Mutating a nanobody against a CopY family regulator

Target, a CopY family transcriptional regulator from Bacillota: MLKKTQDYLSKRESQIMSIIYKKVKASVSEVQDELPDKVSYSTVRALLGILVDKGLLLYESVNKKYIYFLATPKENAEKFAIKDLINTFYNDSVEKAVVALLEYDKESLSDDVLDRLMDLINSRKDDQED

Starting nanobody (numbered sequentially, not by an antibody scheme): DVQLVESGGGLVQAGGSLGLSCAASGTSIRLYAVGWYRQAPGKQREMVATSSSDGVTLYADSAKGRFTISRDNAKNTVYLQMNSLKPEDTAVYYCNYVAIVLFGRIDKYWGQGTQVTVSS

This is the structural model for those sequences.
């Protein structure tokens, strides 16, 4: 029997997670400095504690400061987010998701980027034929 | 299709020791941080210990120096060794991992729990 529960991040909690994703590691002060609004040190510390209790962050003591970082390695988190996106919006179709990305922002896909993507596709096909 | 199964709970005298196991299936624990949580009657579930996939550990203040979290990726199992047990450690112990957030959503996967009772 599957025991799964769902919870949601507040807007501020999501902002903090985004900051940690970008910085990889951060102190309370570093998170505070990156937030778009002025938020007190004690409030940021409390929110970081909530994120630790939710299982999203860990911390270690470095030079008498707590340094917070992702509980799940960033590359694994990225894989899970992509999987969830494809499941939610593209009915588990990787093909539909890739097509959508190629159409999303054609101007950001320079010829160099497209060539590199073609090389990756060809590499995957060669591996399958072996 | 992820499953987590805790085992090793039981009745133990104060000052004693108990080892818990959390066996995973349907995924590999080397990809995740795995945590131990506990819930005493009438209280909220609280973190006890967490182990990152890279071996970084974090302990609640109540557990520091007494509890040790470890993992065996080959057996796909996480352990919690509990020493110097106190009656206030009495609770149902759960292991979990958290799947990553999309659109602010957190999916938490829990085992069924194992009862630990510490008699005075």
């Amino acid at each position: 029997m599957l025991k799964k529960t769902q919870d949601y991040l507040s807007k501020r909690e999501s902002q903090i997670m985004s900051i940690i994703y970008k910085k990889v590691k951060a102190s309370v002060s570093e998170v505070q400095d990156e937030l778009p609004d002025k938020v007190s040190y004690s409030t940021v510390r409390a929110l970081l504690g909530i994120l630790v209790d939710k299982g999203l962050l860990l911390y270690e003591s470095v030079n008498k400061k707590y340094i917070y970082f992702l509980a799940t390695p960033k590359e694994n988190a990225e894989k899970f987010a992509i999987k969830d996106l494809i499941n939610t919006f593209y009915n588990d179709s990787v093909e539909k998701a890739v097509v959508a990305l190629l159409e999303y922002d054609k101007e950001s896909l320079s010829d160099d980027v497209l060539d590199r993507l073609m090389d990756l596709i060809n590499s995957r096909k060669d591996d399958q034929e072996d | 299709d992820v499953q987590l199964v805790e085992s090793g709970g039981g009745l133990v005298q104060a000052g004693g020791s108990l080892g818990l196991s959390c066996a995973a299936s349907g995924t590999s624990i080397r990809l995740y941080a795995v945590g131990w949580y506990r819930q005493a009657p009438g209280k909220q579930r609280e973190m006890v210990a967490t182990s990152s996939s890279d071996g970084v550990t974090l302990y609640a203040d109540s557990a520091k120096g007494r509890f040790t979290i470890s993992r065996d990726n080959a057996k796909n199992t996480v352990y919690l060794q509990m020493n110097s047990l106190k009656p206030e450690d009495t609770a149902v112990y759960y292991c979990n991992y958290v799947a990553i957030v999309l659109f602010g959503r957190i999916d938490k996967y829990w085992g069924q729990g194992t009862q630990v009772t510490v008699s005075s």

Every structure and effect on binding described here is computed rather than measured.

Round 1. Q: Nanobody Tyr32 rests on target Phe80, Lys108 pairs its backbone with target Thr5, and Tyr109 lies against target Leu2 and Lys4. What does Y32T/K108L/Y109N do? A: The modelled interface deteriorates, and the starting design remains the current lead. The mutant cannot be placed reliably on the target. Losing two aromatic rings may be responsible, but no mutation is tested alone.

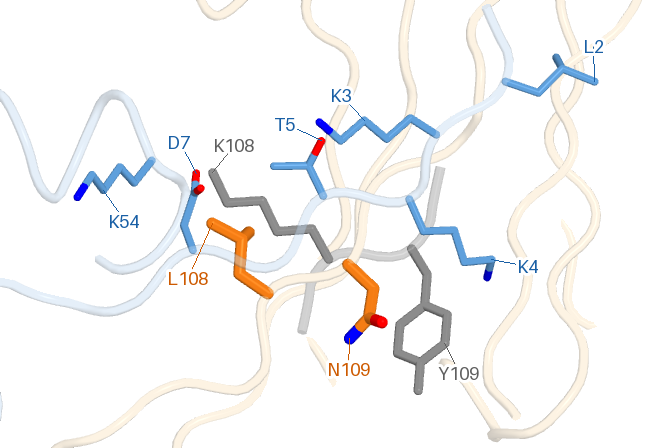
K108L and Y109N near target Leu2, Lys4 and Thr5, with old side chains gray, new ones orange and target residues blue. Dashes in these pictures mark polar contacts in a single prediction; the description keeps to bonds found in a majority of the models.

Round 2. Q: Ser53 touches target Pro73, Val101 touches target Leu56, and Arg105 meets target Tyr8 and forms a salt bridge with target Asp84, though near the like-charged target Lys4. How does S53Y/V101T/R105N fare? A: The modelled interface deteriorates sharply. With no trustworthy structure to inspect, the removal of the salt bridge is only one possible cause.

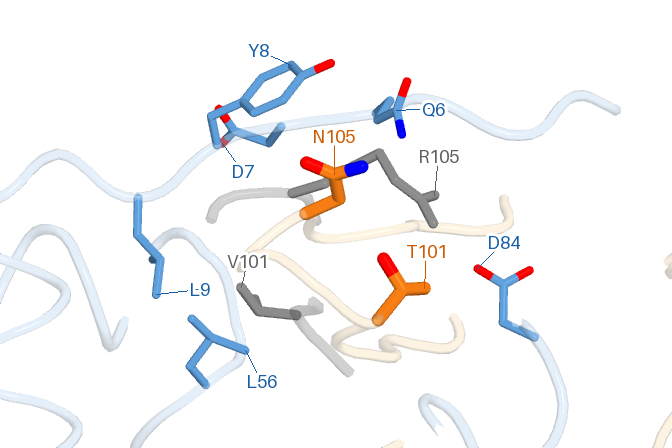
R105N and V101T with target Tyr8, Leu56 and Asp84.

Round 3. Q: Lys108, in CDR3, hydrogen-bonds to target Thr5, backbone to backbone. What follows from K108S? A: The modelled interface holds about level, and the mutation is not kept. Serine makes the same bond, which probably explains why the long side chain is dispensable.

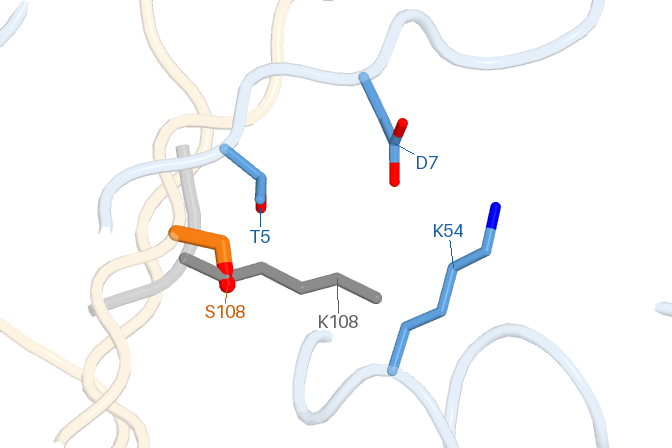
K108S beside target Thr5, Asp7 and Lys54.

Round 4. Q: Ile106 pairs its backbone with target Asp7 and packs against target Asp7, Leu9 and Leu56. Does I106L make a difference? A: Little changes in the modelled interface, so the current lead stays. Leucine retains these contacts and also reaches target Lys54, apparently serving as an equivalent hydrophobic side chain.

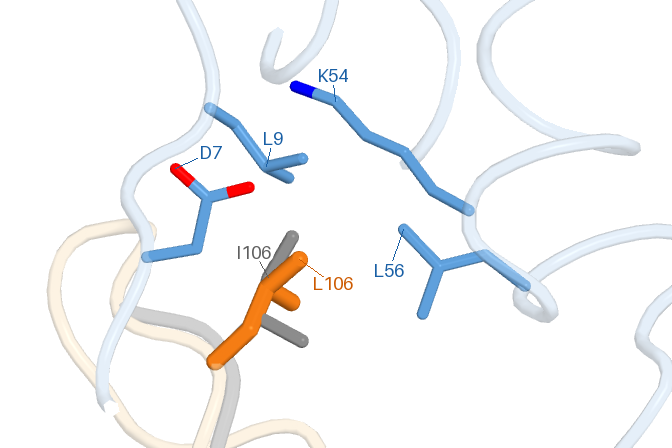
I106L among target Asp7, Leu9, Lys54 and Leu56.

Round 5. Q: Val56 in CDR2 touches target Phe69, while in CDR3 Val101 touches target Leu56 and Leu102 meets target Asp84 and Leu85. What comes of V56R/V101G/L102I? A: The modelled interface improves, and this becomes the current lead. Arg56 stays on target Phe69, and Gly101 makes almost no contact. Ile102 spreads over the target's helical Ala81, Leu85, Thr88 and Phe89, with a backbone hydrogen bond to target Asp84. Glycine's flexibility may let its neighbor settle there, though the credit cannot be divided.

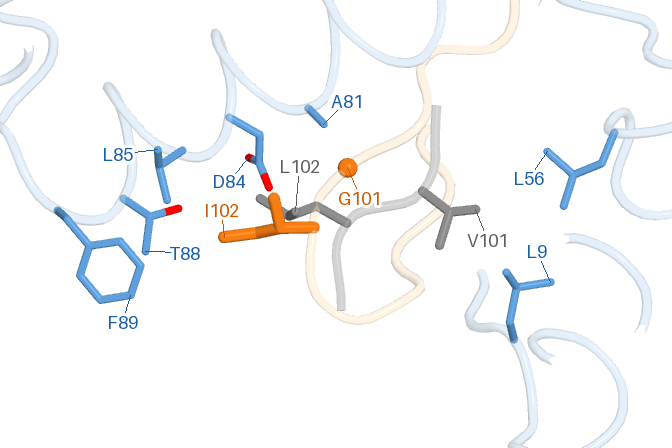
L102I and V101G with target Ala81, Asp84, Leu85, Thr88 and Phe89.

Round 6. Q: Gly101 only grazes target Asp84. What is the effect of G101P? A: The modelled interface deteriorates, so glycine stays. Proline gains contact with target Leu9 and Leu56, but neighboring Ile102 loses its bond to target Asp84 and its packing against target Leu85. The rigid ring probably forces a less suitable loop shape.

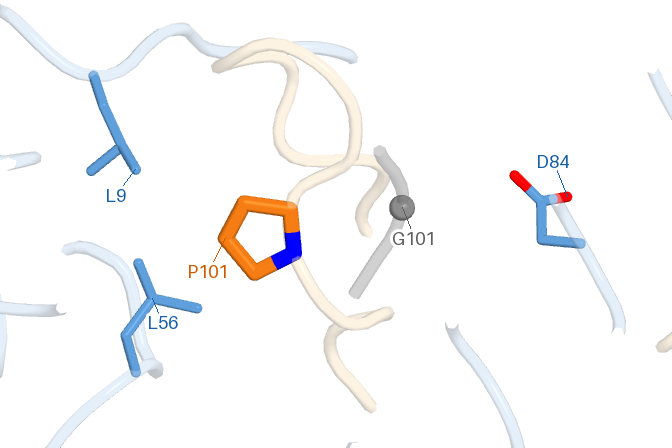
G101P near target Leu9, Leu56 and Asp84.

Round 7. Q: Arg56 rests on target Phe69, and Asp107 has a salt bridge to target Lys4 and a hydrogen bond to target Gln6. Where does R56I/D107Y lead? A: The modelled interface is much the same, and neither mutation is adopted. Ile56 still meets target Phe69. Tyr107 lies against target Lys4, Gln6, Phe80 and Asp84 and hydrogen-bonds to the last, perhaps offsetting the lost charge pair.

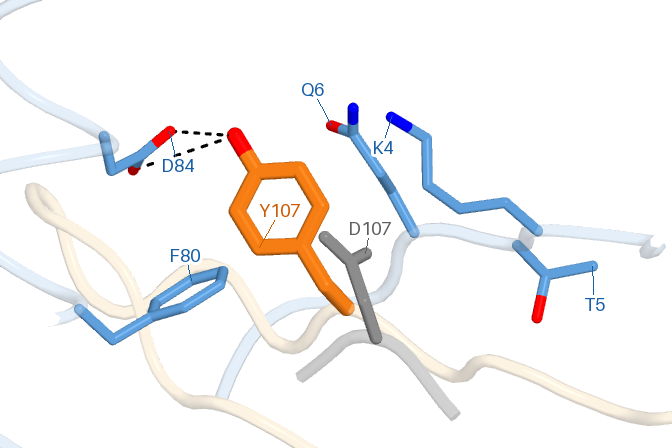
D107Y with target Lys4, Gln6, Phe80 and Asp84.

Round 8. Q: Ile102 covers the helix around target Leu85, Arg105 bridges to target Asp84, and Ile106 touches target Asp7, Leu9, Lys54 and Leu56. What happens with I102V/R105T/I106L? A: The modelled interface deteriorates, leaving the current lead in place. Val102 keeps its backbone bond but not the helix packing, Thr105 touches target Gln6 and Tyr8 without the salt bridge, and Leu106 leaves target Leu9. Since I106L was neutral earlier, the two shortened side chains are the likelier causes.

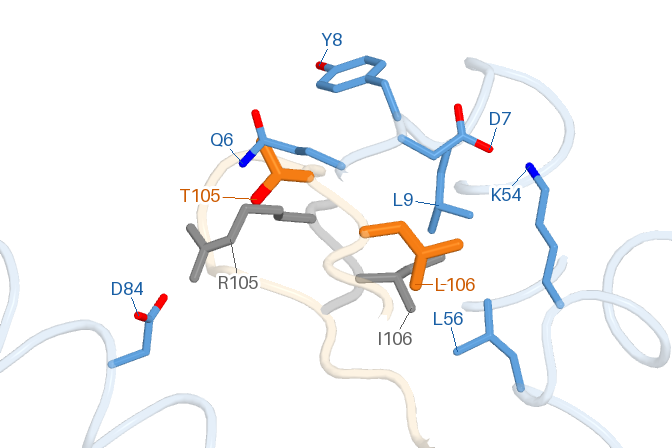
I106L and R105T beside target Gln6, Tyr8, Leu9 and Asp84.

Round 9. Q: Ile100 and Ile106 both touch target Leu56, Ile106 also meets target Asp7, Leu9 and Lys54, and Arg105 pairs with target Asp84. How about I100L/R105E/I106S? A: The modelled interface deteriorates greatly, and the set is dropped. Leu100 makes only glancing contacts, while Ser106 keeps its backbone bond but packs only against target Leu56. Glu105 hydrogen-bonds to target Gln6 yet puts a negative charge near target Asp84. Repulsion and lost hydrophobic packing plausibly add up.

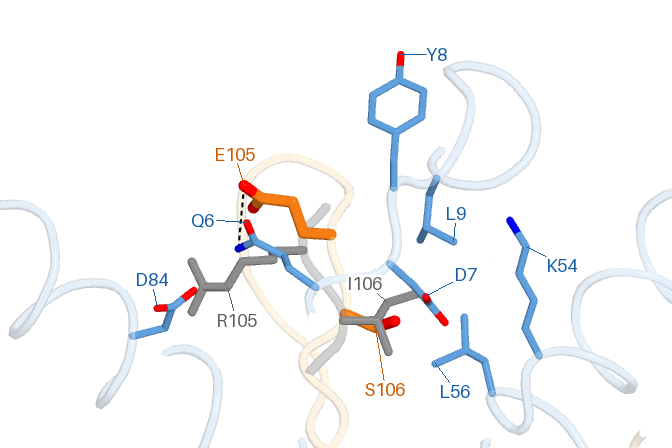
I106S and R105E with target Gln6, Leu9, Leu56 and Asp84.

Round 10. Q: Ile106 and Lys108 pair with the backbone of target Asp7 and Thr5, respectively, and both touch target Lys54. What does I106L/K108S bring? A: The modelled interface improves, and both mutations join the current lead. The backbone pairing survives, although both side chains leave target Lys54. Framework Tyr37 gains hydrogen bonds to the backbone of target Asp53 and Gly55, and nanobody Val98 meets target Leu56, suggesting better seating. Each mutation was neutral in the starting design, so the gain may depend on their combination or on the round 5 changes.

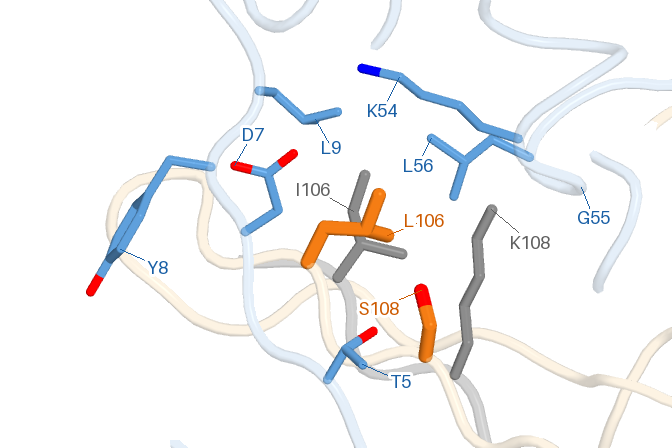
I106L and K108S near target Thr5, Asp7, Lys54 and Leu56.

Round 11. Q: Asp107 holds target Lys4 by a salt bridge and target Gln6 by a hydrogen bond. What does D107G do? A: The modelled interface deteriorates, and aspartate stays. Glycine merely brushes the target. Unlike tyrosine in round 7, it offers no side chain to replace the lost contacts, which likely explains the difference.

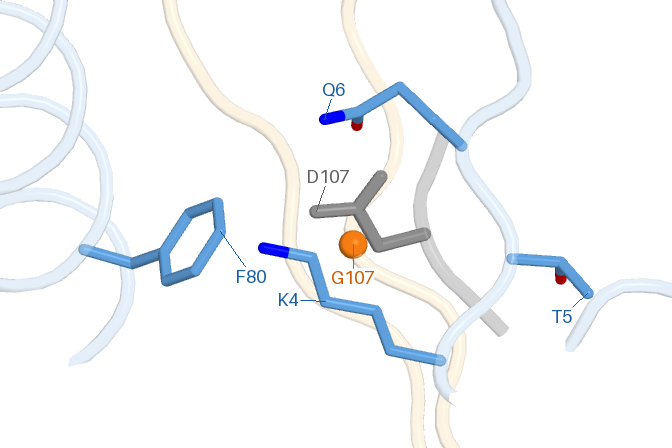
D107G beside target Lys4, Gln6 and Phe80.

Round 12. Q: Asp54 in CDR2 skims target Pro73, and Phe103 in CDR3 leans on target Phe89. How does D54E/F103S turn out? A: The modelled interface deteriorates, and both mutations are discarded. Glu54 packs against target Pro73, but Ser103 leaves target Phe89 and only grazes target Tyr8. The lost aromatic contact is the more plausible cause, though it is not isolated.

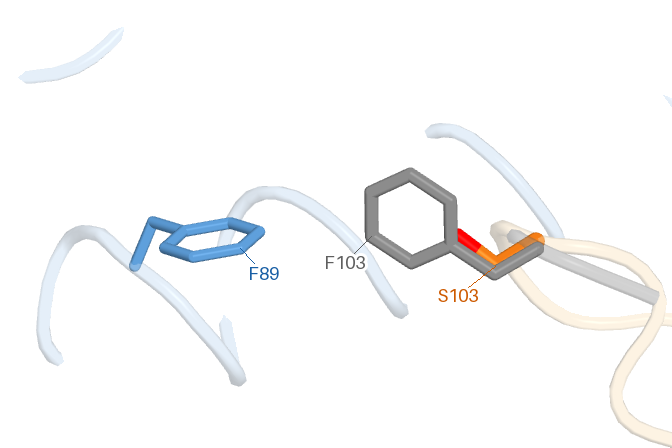
F103S with target Phe89.

Round 13. Q: The nanobody's Leu58, in CDR2, sits against the target's Leu58 and Tyr59. What results from L58I? A: The modelled interface deteriorates, so leucine is retained. Isoleucine touches the same residues, and the contacts do not explain the decline.

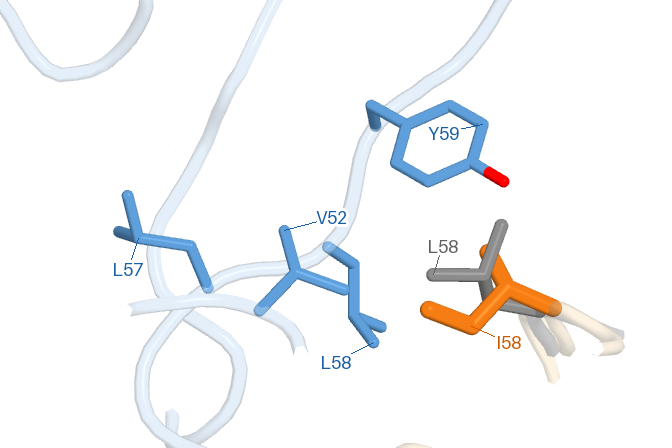
Nanobody L58I against target Leu58 and Tyr59.

Round 14. Q: In the current lead, Arg56 touches target Phe69 and forms a salt bridge with target Glu60. Does R56Y matter? A: The modelled interface is essentially unchanged, and arginine stays. Tyrosine keeps the packing without the salt bridge, suggesting that this charge pair is not essential.

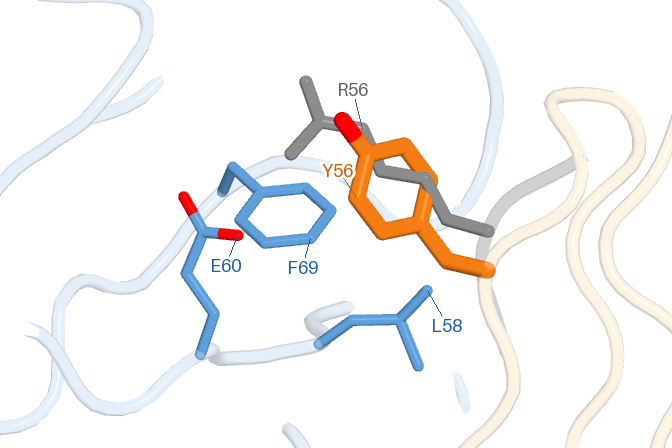
R56Y near target Glu60 and Phe69.

Round 15. Q: Ser52, in CDR2, lies just within reach of target Leu58 and Ala71. What about S52T? A: The modelled interface deteriorates, and serine remains. Threonine packs against target Leu58, but nanobody Tyr37 loses its bond to target Gly55. The added methyl group may nudge the two surfaces out of alignment.

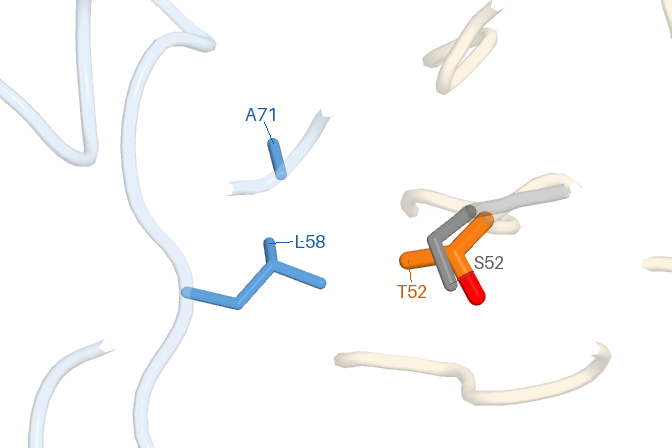
S52T with target Leu58 and Ala71.

Round 16. Q: Ile100, in CDR3, contacts target Met17 and Leu56. How does I100L fare alone? A: The modelled interface improves, and the mutation is kept. Leucine retains both contacts and adds target Leu9, probably fitting this hydrophobic patch better. Framework Gln112 also gains a hydrogen bond to the backbone of target Met1. In hindsight, the other two mutations are the likelier trouble in round 9.

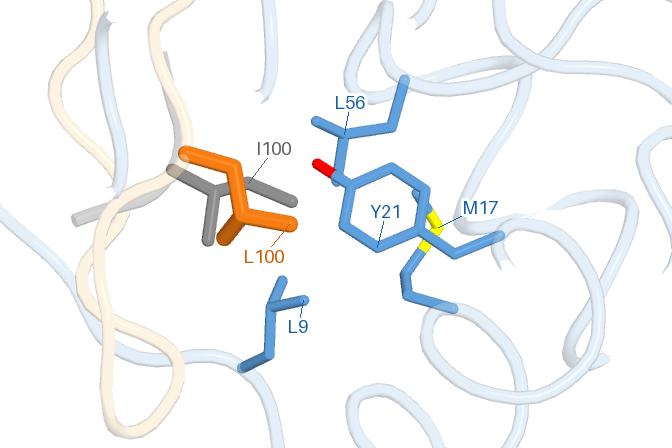
I100L among target Leu9, Met17, Tyr21 and Leu56.

The best design carries V56R/I100L/V101G/L102I/I106L/K108S, and its confidently modelled interface is far better than the starting one.

Final sequence: DVQLVESGGGLVQAGGSLGLSCAASGTSIRLYAVGWYRQAPGKQREMVATSSSDGRTLYADSAKGRFTISRDNAKNTVYLQMNSLKPEDTAVYYCNYVALGIFGRLDSYWGQGTQVTVSS

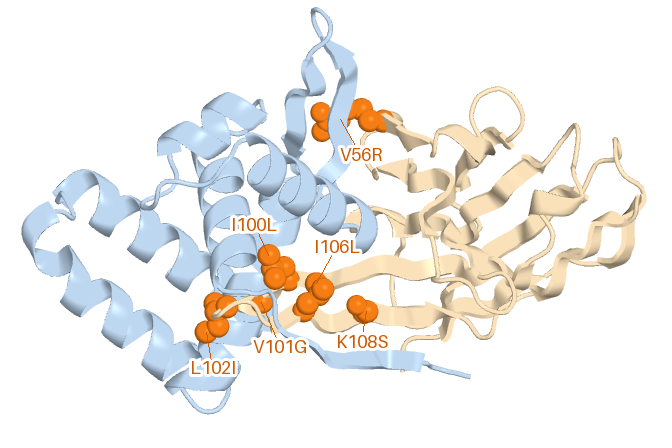
The final complex, with the target pale blue, the nanobody pale orange and its mutated side chains as orange spheres.

The predictions favor a binder that pairs its backbone with the target's N-terminal stretch, with nanobody positions 104, 106, 108 and 110 facing target Leu9, Asp7, Thr5 and Lys3. Along this strand, leucine at 106 works well with a small serine at 108. They also favor hydrophobic side chains in CDR3: Leu100 against target Leu9, Met17 and Leu56, Ile102 along the target helix, and Phe103 on target Phe89, with a flexible Gly101 between them.

Charge appears to help where Arg105 meets target Asp84 and Asp107 meets target Lys4, although tyrosine seems tolerated at 107. In CDR2, position 56 accepts varied side chains that reach target Phe69, whereas the nanobody's Ser52 and Leu58 are sensitive even to conservative mutations. The predictions disfavor proline at 101 and glycine at 107. Combined mutations also argue, less directly, against an acid at 105, smaller side chains at 102 and 103, and removing the rings of Tyr32 and Tyr109.